A tryptophan flanked by a phenylalanine and an asparagine marked the helical face of this target, a ubiquitinyl hydrolase 1 sequence that may represent a single domain of the enzyme. Its partner was a 75-residue minibinder. All structures and effects on binding described here came from computational prediction, not from laboratory measurement.

Target sequence: MTEEQFHRKMAAELFNRTWDLLDKKERTTEEVDELIHAGHASRFHWGKVGEPVNLARGEQQLSHIYAVLKRAEPALHHGRRALELCQSHGIADFDLAFAYEALARANSVGGNQPERDRYLGLAREAAKGIAKDEDRNYFLSQLETV

Starting binder: DDDDEASSFAVRRRLLRAMVEYYVREIRRKDSGASDAEIRKEVEAEAEKLFKEMIPRERMRLEQVLDVLLDERLQ

Folding the sequences together gives this model.
Amino acid sequence: MTEEQFHRKMAAELFNRTWDLLDKKERTTEEVDELIHAGHASRFHWGKVGEPVNLARGEQQLSHIYAVLKRAEPALHHGRRALELCQSHGIADFDLAFAYEALARANSVGGNQPERDRYLGLAREAAKGIAKDEDRNYFLSQLETV
Amino acid sequence: DDDDEASSFAVRRRLLRAMVEYYVREIRRKDSGASDAEIRKEVEAEAEKLFKEMIPRERMRLEQVLDVLLDERLQ
């Protein structure tokens, strides 16, 4: 196994472990610790071998972790990184839409209603750029939970 | 962990692994001279038929897994 293959394997497996933990109804203290470690380790490994879209998705996942944990500052930090990667690399479709959704959700957690509403508007506008109708409908259904 | 055996993603990951193993074996059987790059391209094309009907998060997760599975199987 090459060094590149090792990093890609770790990045993908930890990303998926992170989503498995996020999908649980309840998490123990140990599972919360694992969630944070796995999310950051996944993003670190993408940093070695990933394309910009992999980095943006890793940042979006970290933003979502901290929103679930009700930690507004890191949710905002990583949401901004996801959006910056999307904008600087021309990443569009559902990735751009979810970067805006992440910032709306992070601002909701932080009690910043004006910024939440602003990013909801940007997310709805970005949804127009989602090519597949099924993807757009899924995105809008997730946006309604903000 | 044991709770993941029933998860929809865990089932789809197992199906994707089986599909990769099947198609790599069949492509090599039909064309023993096929390169790893050619096999990867053909398996990716078959996987896309599966992925196009998935929600974005599940599709994204399985696309990443596909790369790992192909690395393992073709290495």

The binder made most of its contacts through its third helix. Near the start of that helix, P56 rested against target F94, D135 and Y138. In the middle, R61 lay across target F15, N16 and W19, and Q64 met target F15 and W46. At the far end, V68 and E72 faced target K9. Every swap below was made in the binder, and each mutant was built from and compared with the best design so far.

## Mutant 1: R61K and E72D

The bottom line on R61K with E72D was poorer predicted binding. Lysine kept the arginine's salt bridge to target D20 and its contacts with F15, N16 and W19, but formed less of the hydrogen bonding to N16. The shorter D72 lost the salt bridge to target K9, perhaps for lack of reach. Both swaps preserved charge without preserving every contact, and neither was kept.

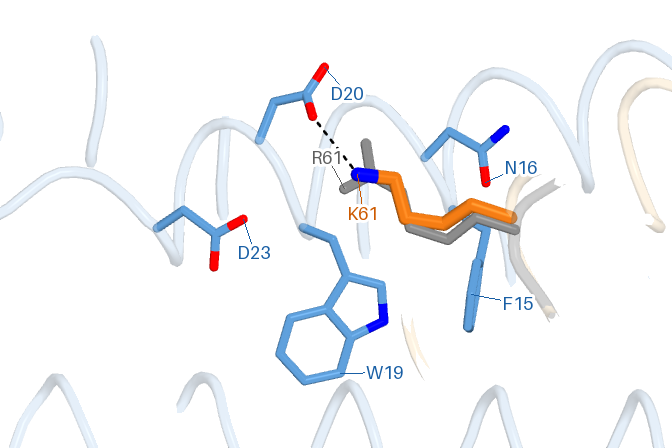
R61K beside target F15, N16, W19, D20 and D23, with the old side chain gray, the new one orange and target residues blue. Here and below, any dashes link polar atoms that lie close in one sampled model; the text goes by what most predictions agree on, which may be fewer bonds.

## Mutant 2: R59L and Q64H

For R59L with Q64H, the computed verdict was strongly destabilizing for binding. The mutant could not be placed reliably on the target. R59 had formed a salt bridge with target D135, which leucine cannot do, and Q64 had sat against target F15 and W46, where a rigid ring might fit badly. Either swap could have been responsible.

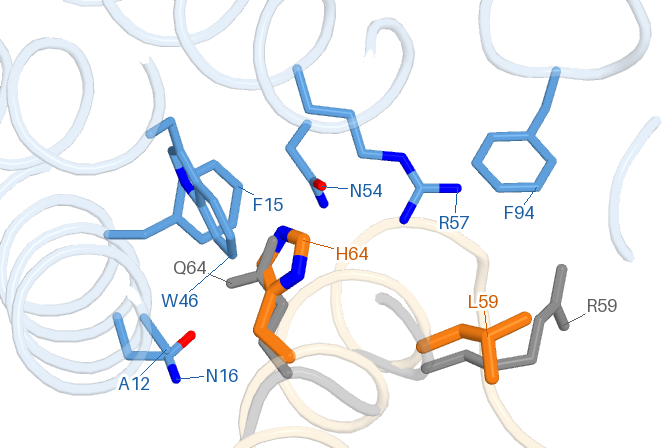
Q64H and R59L with target residues including F15, W46 and F94.

## Mutant 3: Q64R and V68L

As a result of Q64R and V68L, predicted affinity fell sharply. The binding geometry became uncertain, so only the old contacts offered clues. Arginine brought length and charge to the aromatic patch of target F15 and W46, while leucine added bulk where valine had touched target K9.

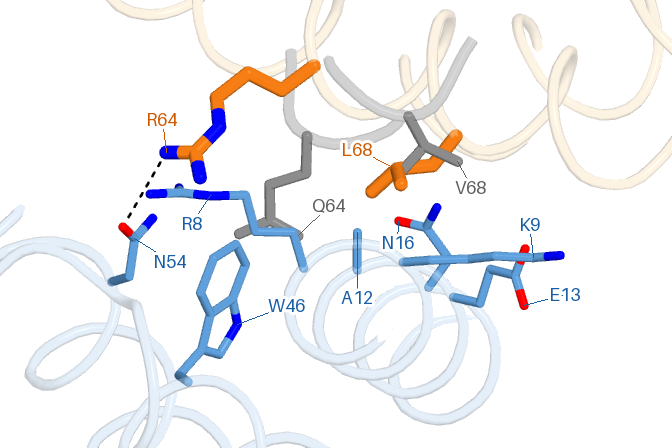
Q64R and V68L with target residues including K9, A12 and W46.

## Mutant 4: R57E and Q64R

R57E with Q64R came down to much poorer predicted binding, with no dependable model of the complex. The binder's R57 had leaned on target W19 and paired with target D23, so glutamate probably turned attraction into repulsion. Q64R had now appeared in two heavy losses, though never alone.

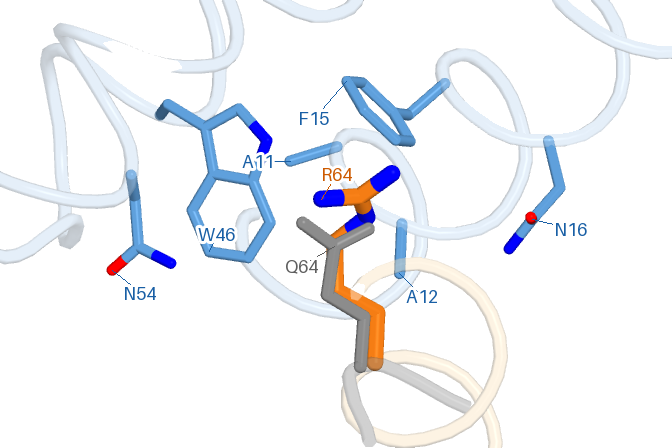
Q64R, laid onto the earlier design's pose, near target A12, F15 and W46.

## Mutant 5: F9H and R61H

F9H with R61H was judged destabilizing for binding in the prediction. H61 still touched target F15, N16 and W19, but gave up the hydrogen bonds to N16 and the salt bridge to D20. The binder's F9 had contacted target N16, whereas H9 only grazed target D20 and D23. A new salt bridge from binder E63 to target R57 evidently did not compensate.

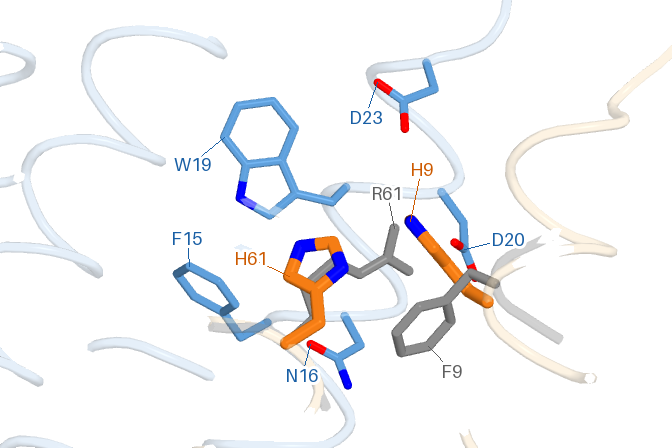
R61H and F9H near target F15, N16, W19, D20 and D23.

## Mutant 6: M60Y and V68K

With M60Y and V68K, expected affinity dropped steeply, and no trustworthy placement emerged. The flexible methionine had fitted against target F15 and R57, where a tyrosine ring may have been too bulky. Lysine at binder position 68 would also have set a positive charge beside target K9.

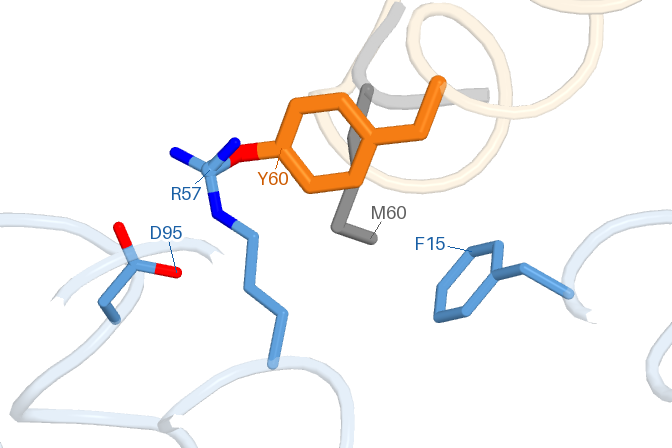
M60Y beside target F15, R57 and D95.

## Mutant 7: F9V and R61L

The net result of F9V and R61L was essentially unchanged predicted binding. V9 made no lasting contact with the target. L61 lost the salt bridge to target D20, yet still covered F15, N16 and W19 and kept a backbone hydrogen bond to N16. This suggested that neither the binder's F9 ring nor a charge at position 61 was essential. The starting binder remained the best design so far.

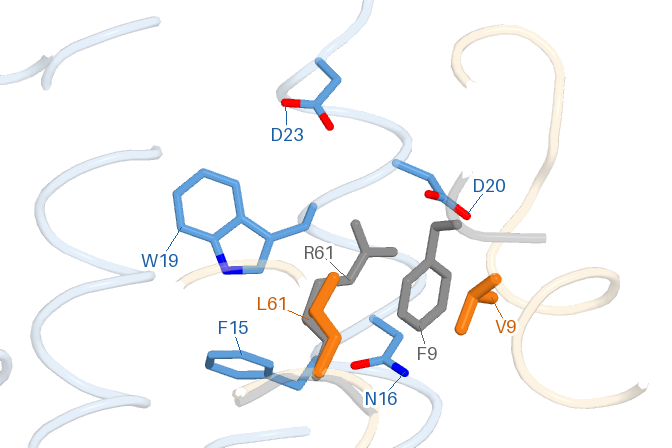
R61L and F9V near target F15, N16, W19, D20 and D23.

## Mutant 8: K52E and R61E

The computed verdict on K52E with R61E was destabilizing for binding. Binder position 52 kept its hydrogen bond to target K132, which ran through the backbone. E61 held on to target N16 but lost F15, W19 and D20. A negative charge near the acidic D20 was the likelier liability.

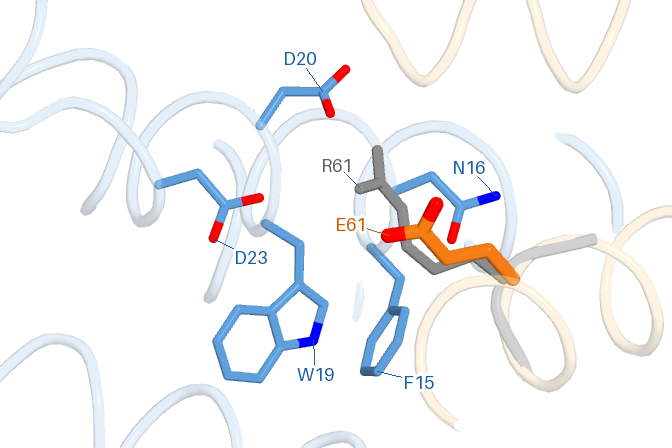
R61E near target F15, N16, W19, D20 and D23.

## Mutant 9: R57F and R61K

After R57F and R61K, predicted affinity decreased. The binder's F57 touched target W19 and Y138 but could not replace the salt bridge to D23. K61 retained only target W19, a poorer showing than the same residue had made in mutant 1. The added aromatic contact apparently did not repay these losses.

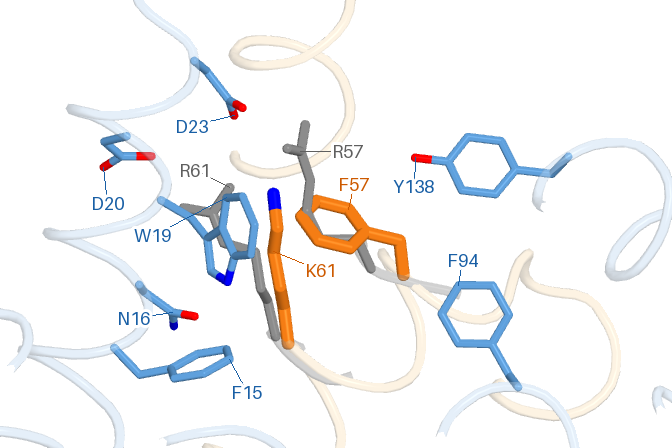
R61K and R57F with target residues including W19, D20, D23 and Y138.

## Mutant 10: R59I and D71N

The bottom line on R59I with D71N was far poorer predicted binding. The binder's position on the target was left unresolved. D71 had touched target Q5, and asparagine kept its size while removing its charge. Isoleucine, like leucine earlier, could not pair with target D135, which hinted that the R59 salt bridge mattered despite the like charge of nearby target K132.

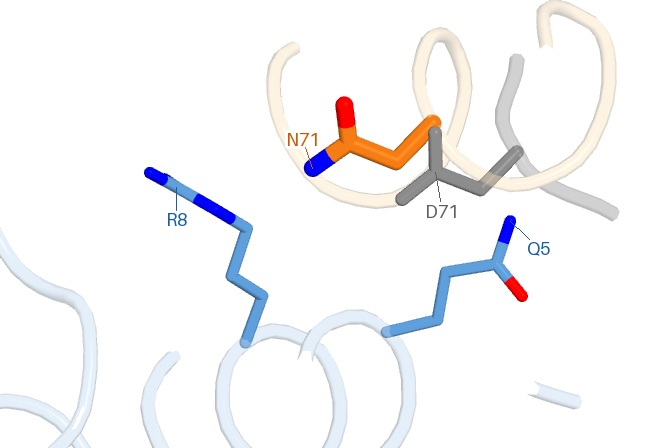
D71N beside target Q5 and R8.

## Mutant 11: R61Y and V68Y

R61Y with V68Y was rated strongly destabilizing for modelled binding, and the complex could not be predicted with assurance. Large rings replaced a flexible arginine beside target W19 and a small valine beside target K9. All three larger residues tried at binder position 68 had accompanied heavy losses, so space there may have been limited.

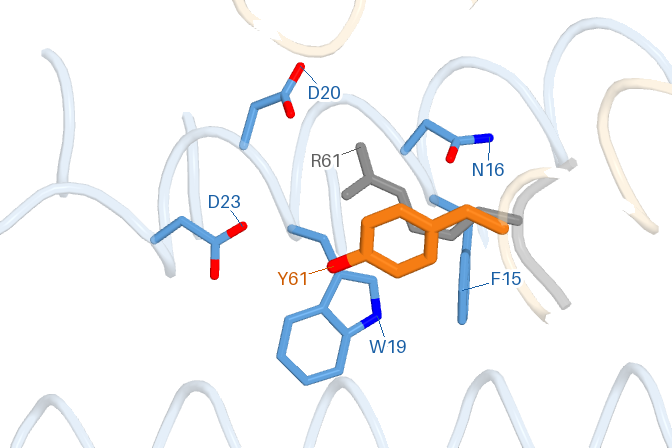
R61Y near target F15, N16, W19, D20 and D23.

## Mutant 12: R61Q and Q64L

As a result of R61Q and Q64L, predicted affinity increased. L64 kept the contacts with target F15 and W46 and added A12, a nonpolar group well suited to leucine. Q61 lost target F15 and D20 but stayed against N16 and W19, with a backbone hydrogen bond to N16. Binder M60 traded target F15 for F94, and binder F9 left N16.

A better hydrophobic fit at position 64 was a plausible explanation, although neither swap was tested alone. Both were carried forward in the new best design so far.

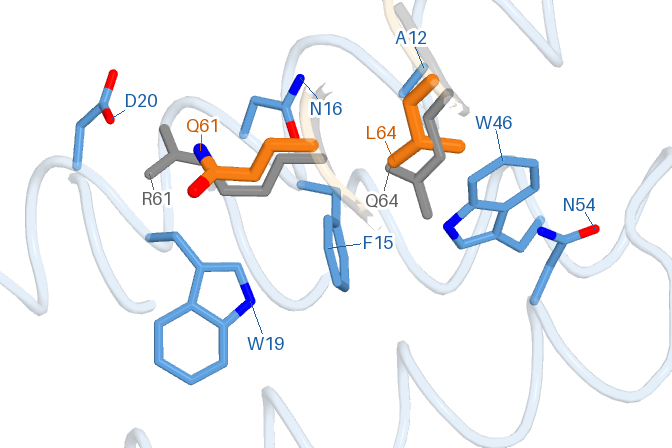
R61Q and Q64L with target residues including A12, F15, N16, W19 and W46.

## Mutant 13: L15G and V65L

L15G with V65L came down to improved predicted binding. Position 15, in the binder's first helix, had no consistent target contact as leucine or glycine, and binder position 65 only brushed target N16 before and after. The contacts therefore did not explain the gain. Both swaps were added to the best design so far.

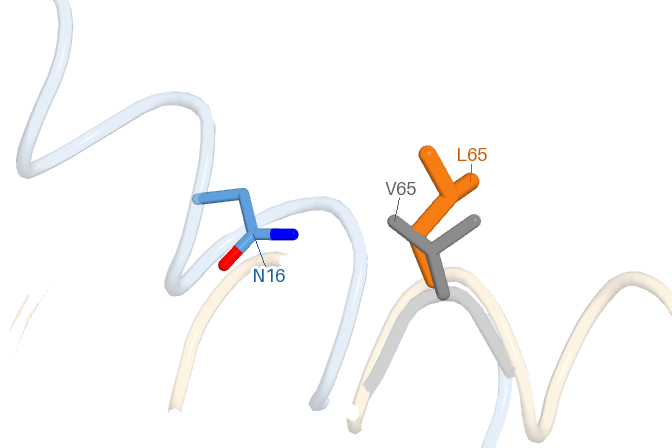
V65L beside target N16.

## Mutant 14: E5P and P56L

For E5P with P56L, the predicted verdict was strongly destabilizing for binding. The binder's loop position 5 stayed clear of the target. L56 touched target F94, D135 and Y138 just as proline had, but the binder shifted, breaking the hydrogen bond from K52 to target K132 and the contact of Q61 with target W19. The compact proline may have seated the helix in a way leucine could not.

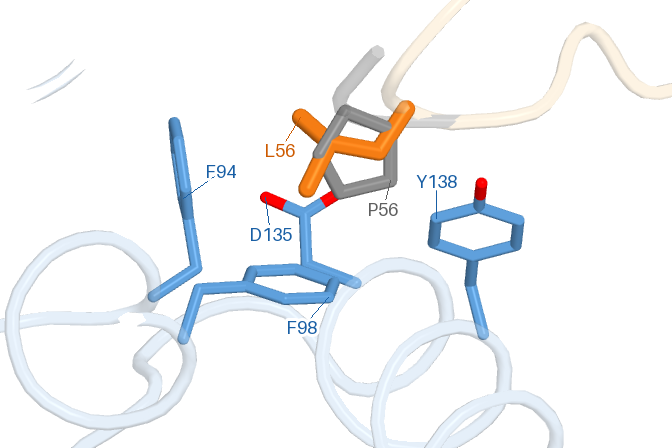
P56L among target F94, F98, D135 and Y138.

## Mutant 15: K52D and L65Y

Following K52D and L65Y, computed affinity decreased greatly. D52 kept the backbone hydrogen bond to target K132 and added a salt bridge, while Y65 merely skimmed target N16, as leucine had. These contacts did not account for the loss, but showed that an extra salt bridge was no guarantee of a better prediction.

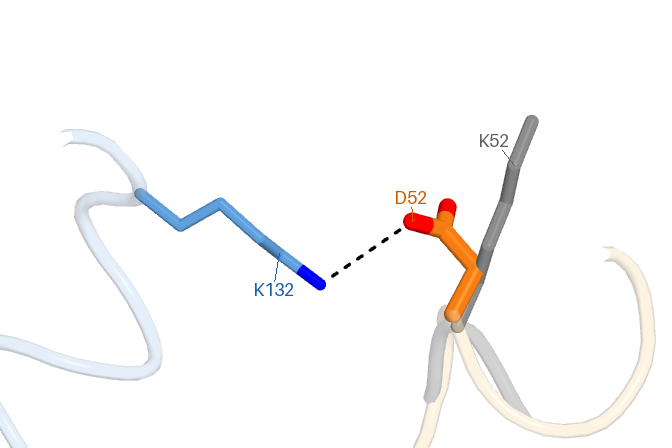
K52D beside target K132.

## Mutant 16: A6I and P56L

The net result of A6I and P56L was much poorer predicted binding. Binder I6 reached target K25, and binder D3 formed a salt bridge with it. L56 kept the proline's neighbours, but K52 again lost target K132 and Q61 again lost target W19. The same damage alongside a different partner swap pointed to P56L as the probable cause.

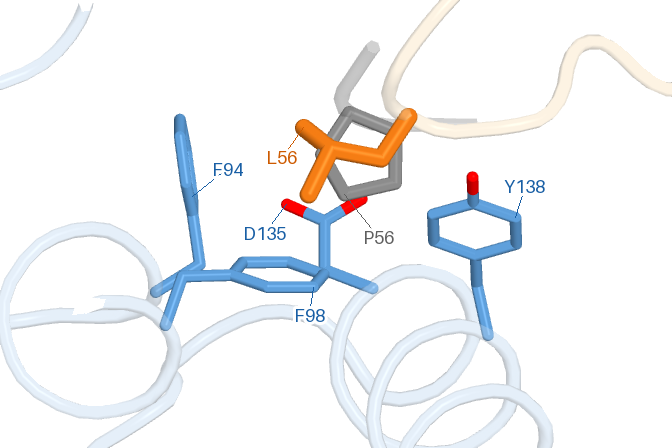
P56L against target F94, F98, D135 and Y138.

## Mutant 17: Q61N and E72A

Q61N with E72A was judged strongly destabilizing for predicted binding. The shorter N61 kept target N16 and touched F15, but lost W19. Alanine removed the salt bridge from binder position 72 to target K9, along with a like-charge approach to target E13. Binder F9 regained N16, while L64 lost target A12 and K52 lost target K132. Shortening both side chains may have loosened the whole helix.

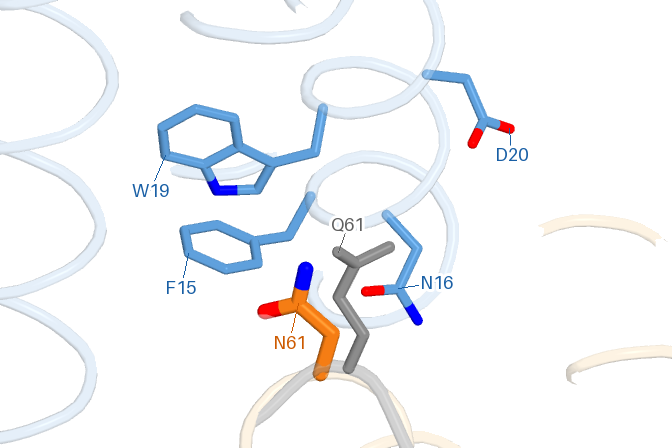
Q61N near target F15, N16, W19 and D20.

## What the target wanted

The best design overall was mutant 13, carrying L15G, R61Q, Q64L and V65L. Its predicted binding was far better than that of the starting binder, and its interface was modelled with confidence.

Final binder: DDDDEASSFAVRRRGLRAMVEYYVREIRRKDSGASDAEIRKEVEAEAEKLFKEMIPRERMQLELLLDVLLDERLQ

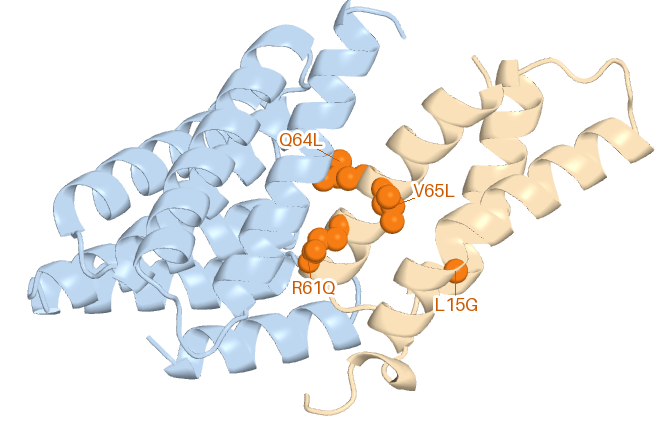
The final complex, with the target pale blue, the binder pale orange and the side chains that differ from the start as orange spheres.

The predictions favored a helix with a largely nonpolar centre. Leucine suited binder position 64, against target A12, F15 and W46, and methionine at 60 met target R57 and F94. Position 61 did well with an uncharged side chain able to reach both target N16 and W19, such as glutamine. In the final model, target D20 paired with binder R13 instead.

At the start of the helix, the predictions favored proline at 56 against target F94, D135 and Y138, with binder I55 also on Y138 and a backbone hydrogen bond from K52 to target K132. Arginines at binder positions 57 and 59 matched target D23 and D135. At the far end, a small valine at 68 lay against target K9, while the acidic D71 and E72 paired with target R8 and K9.

Because swaps always came in pairs, the warnings remained inferences. The predictions argued against replacing binder P56 with leucine, enlarging V68, placing rings at 60, 61 or 65, putting arginine or histidine at 64, making 52 or 61 acidic, shortening E72, or removing the positive charges at 57 and 59.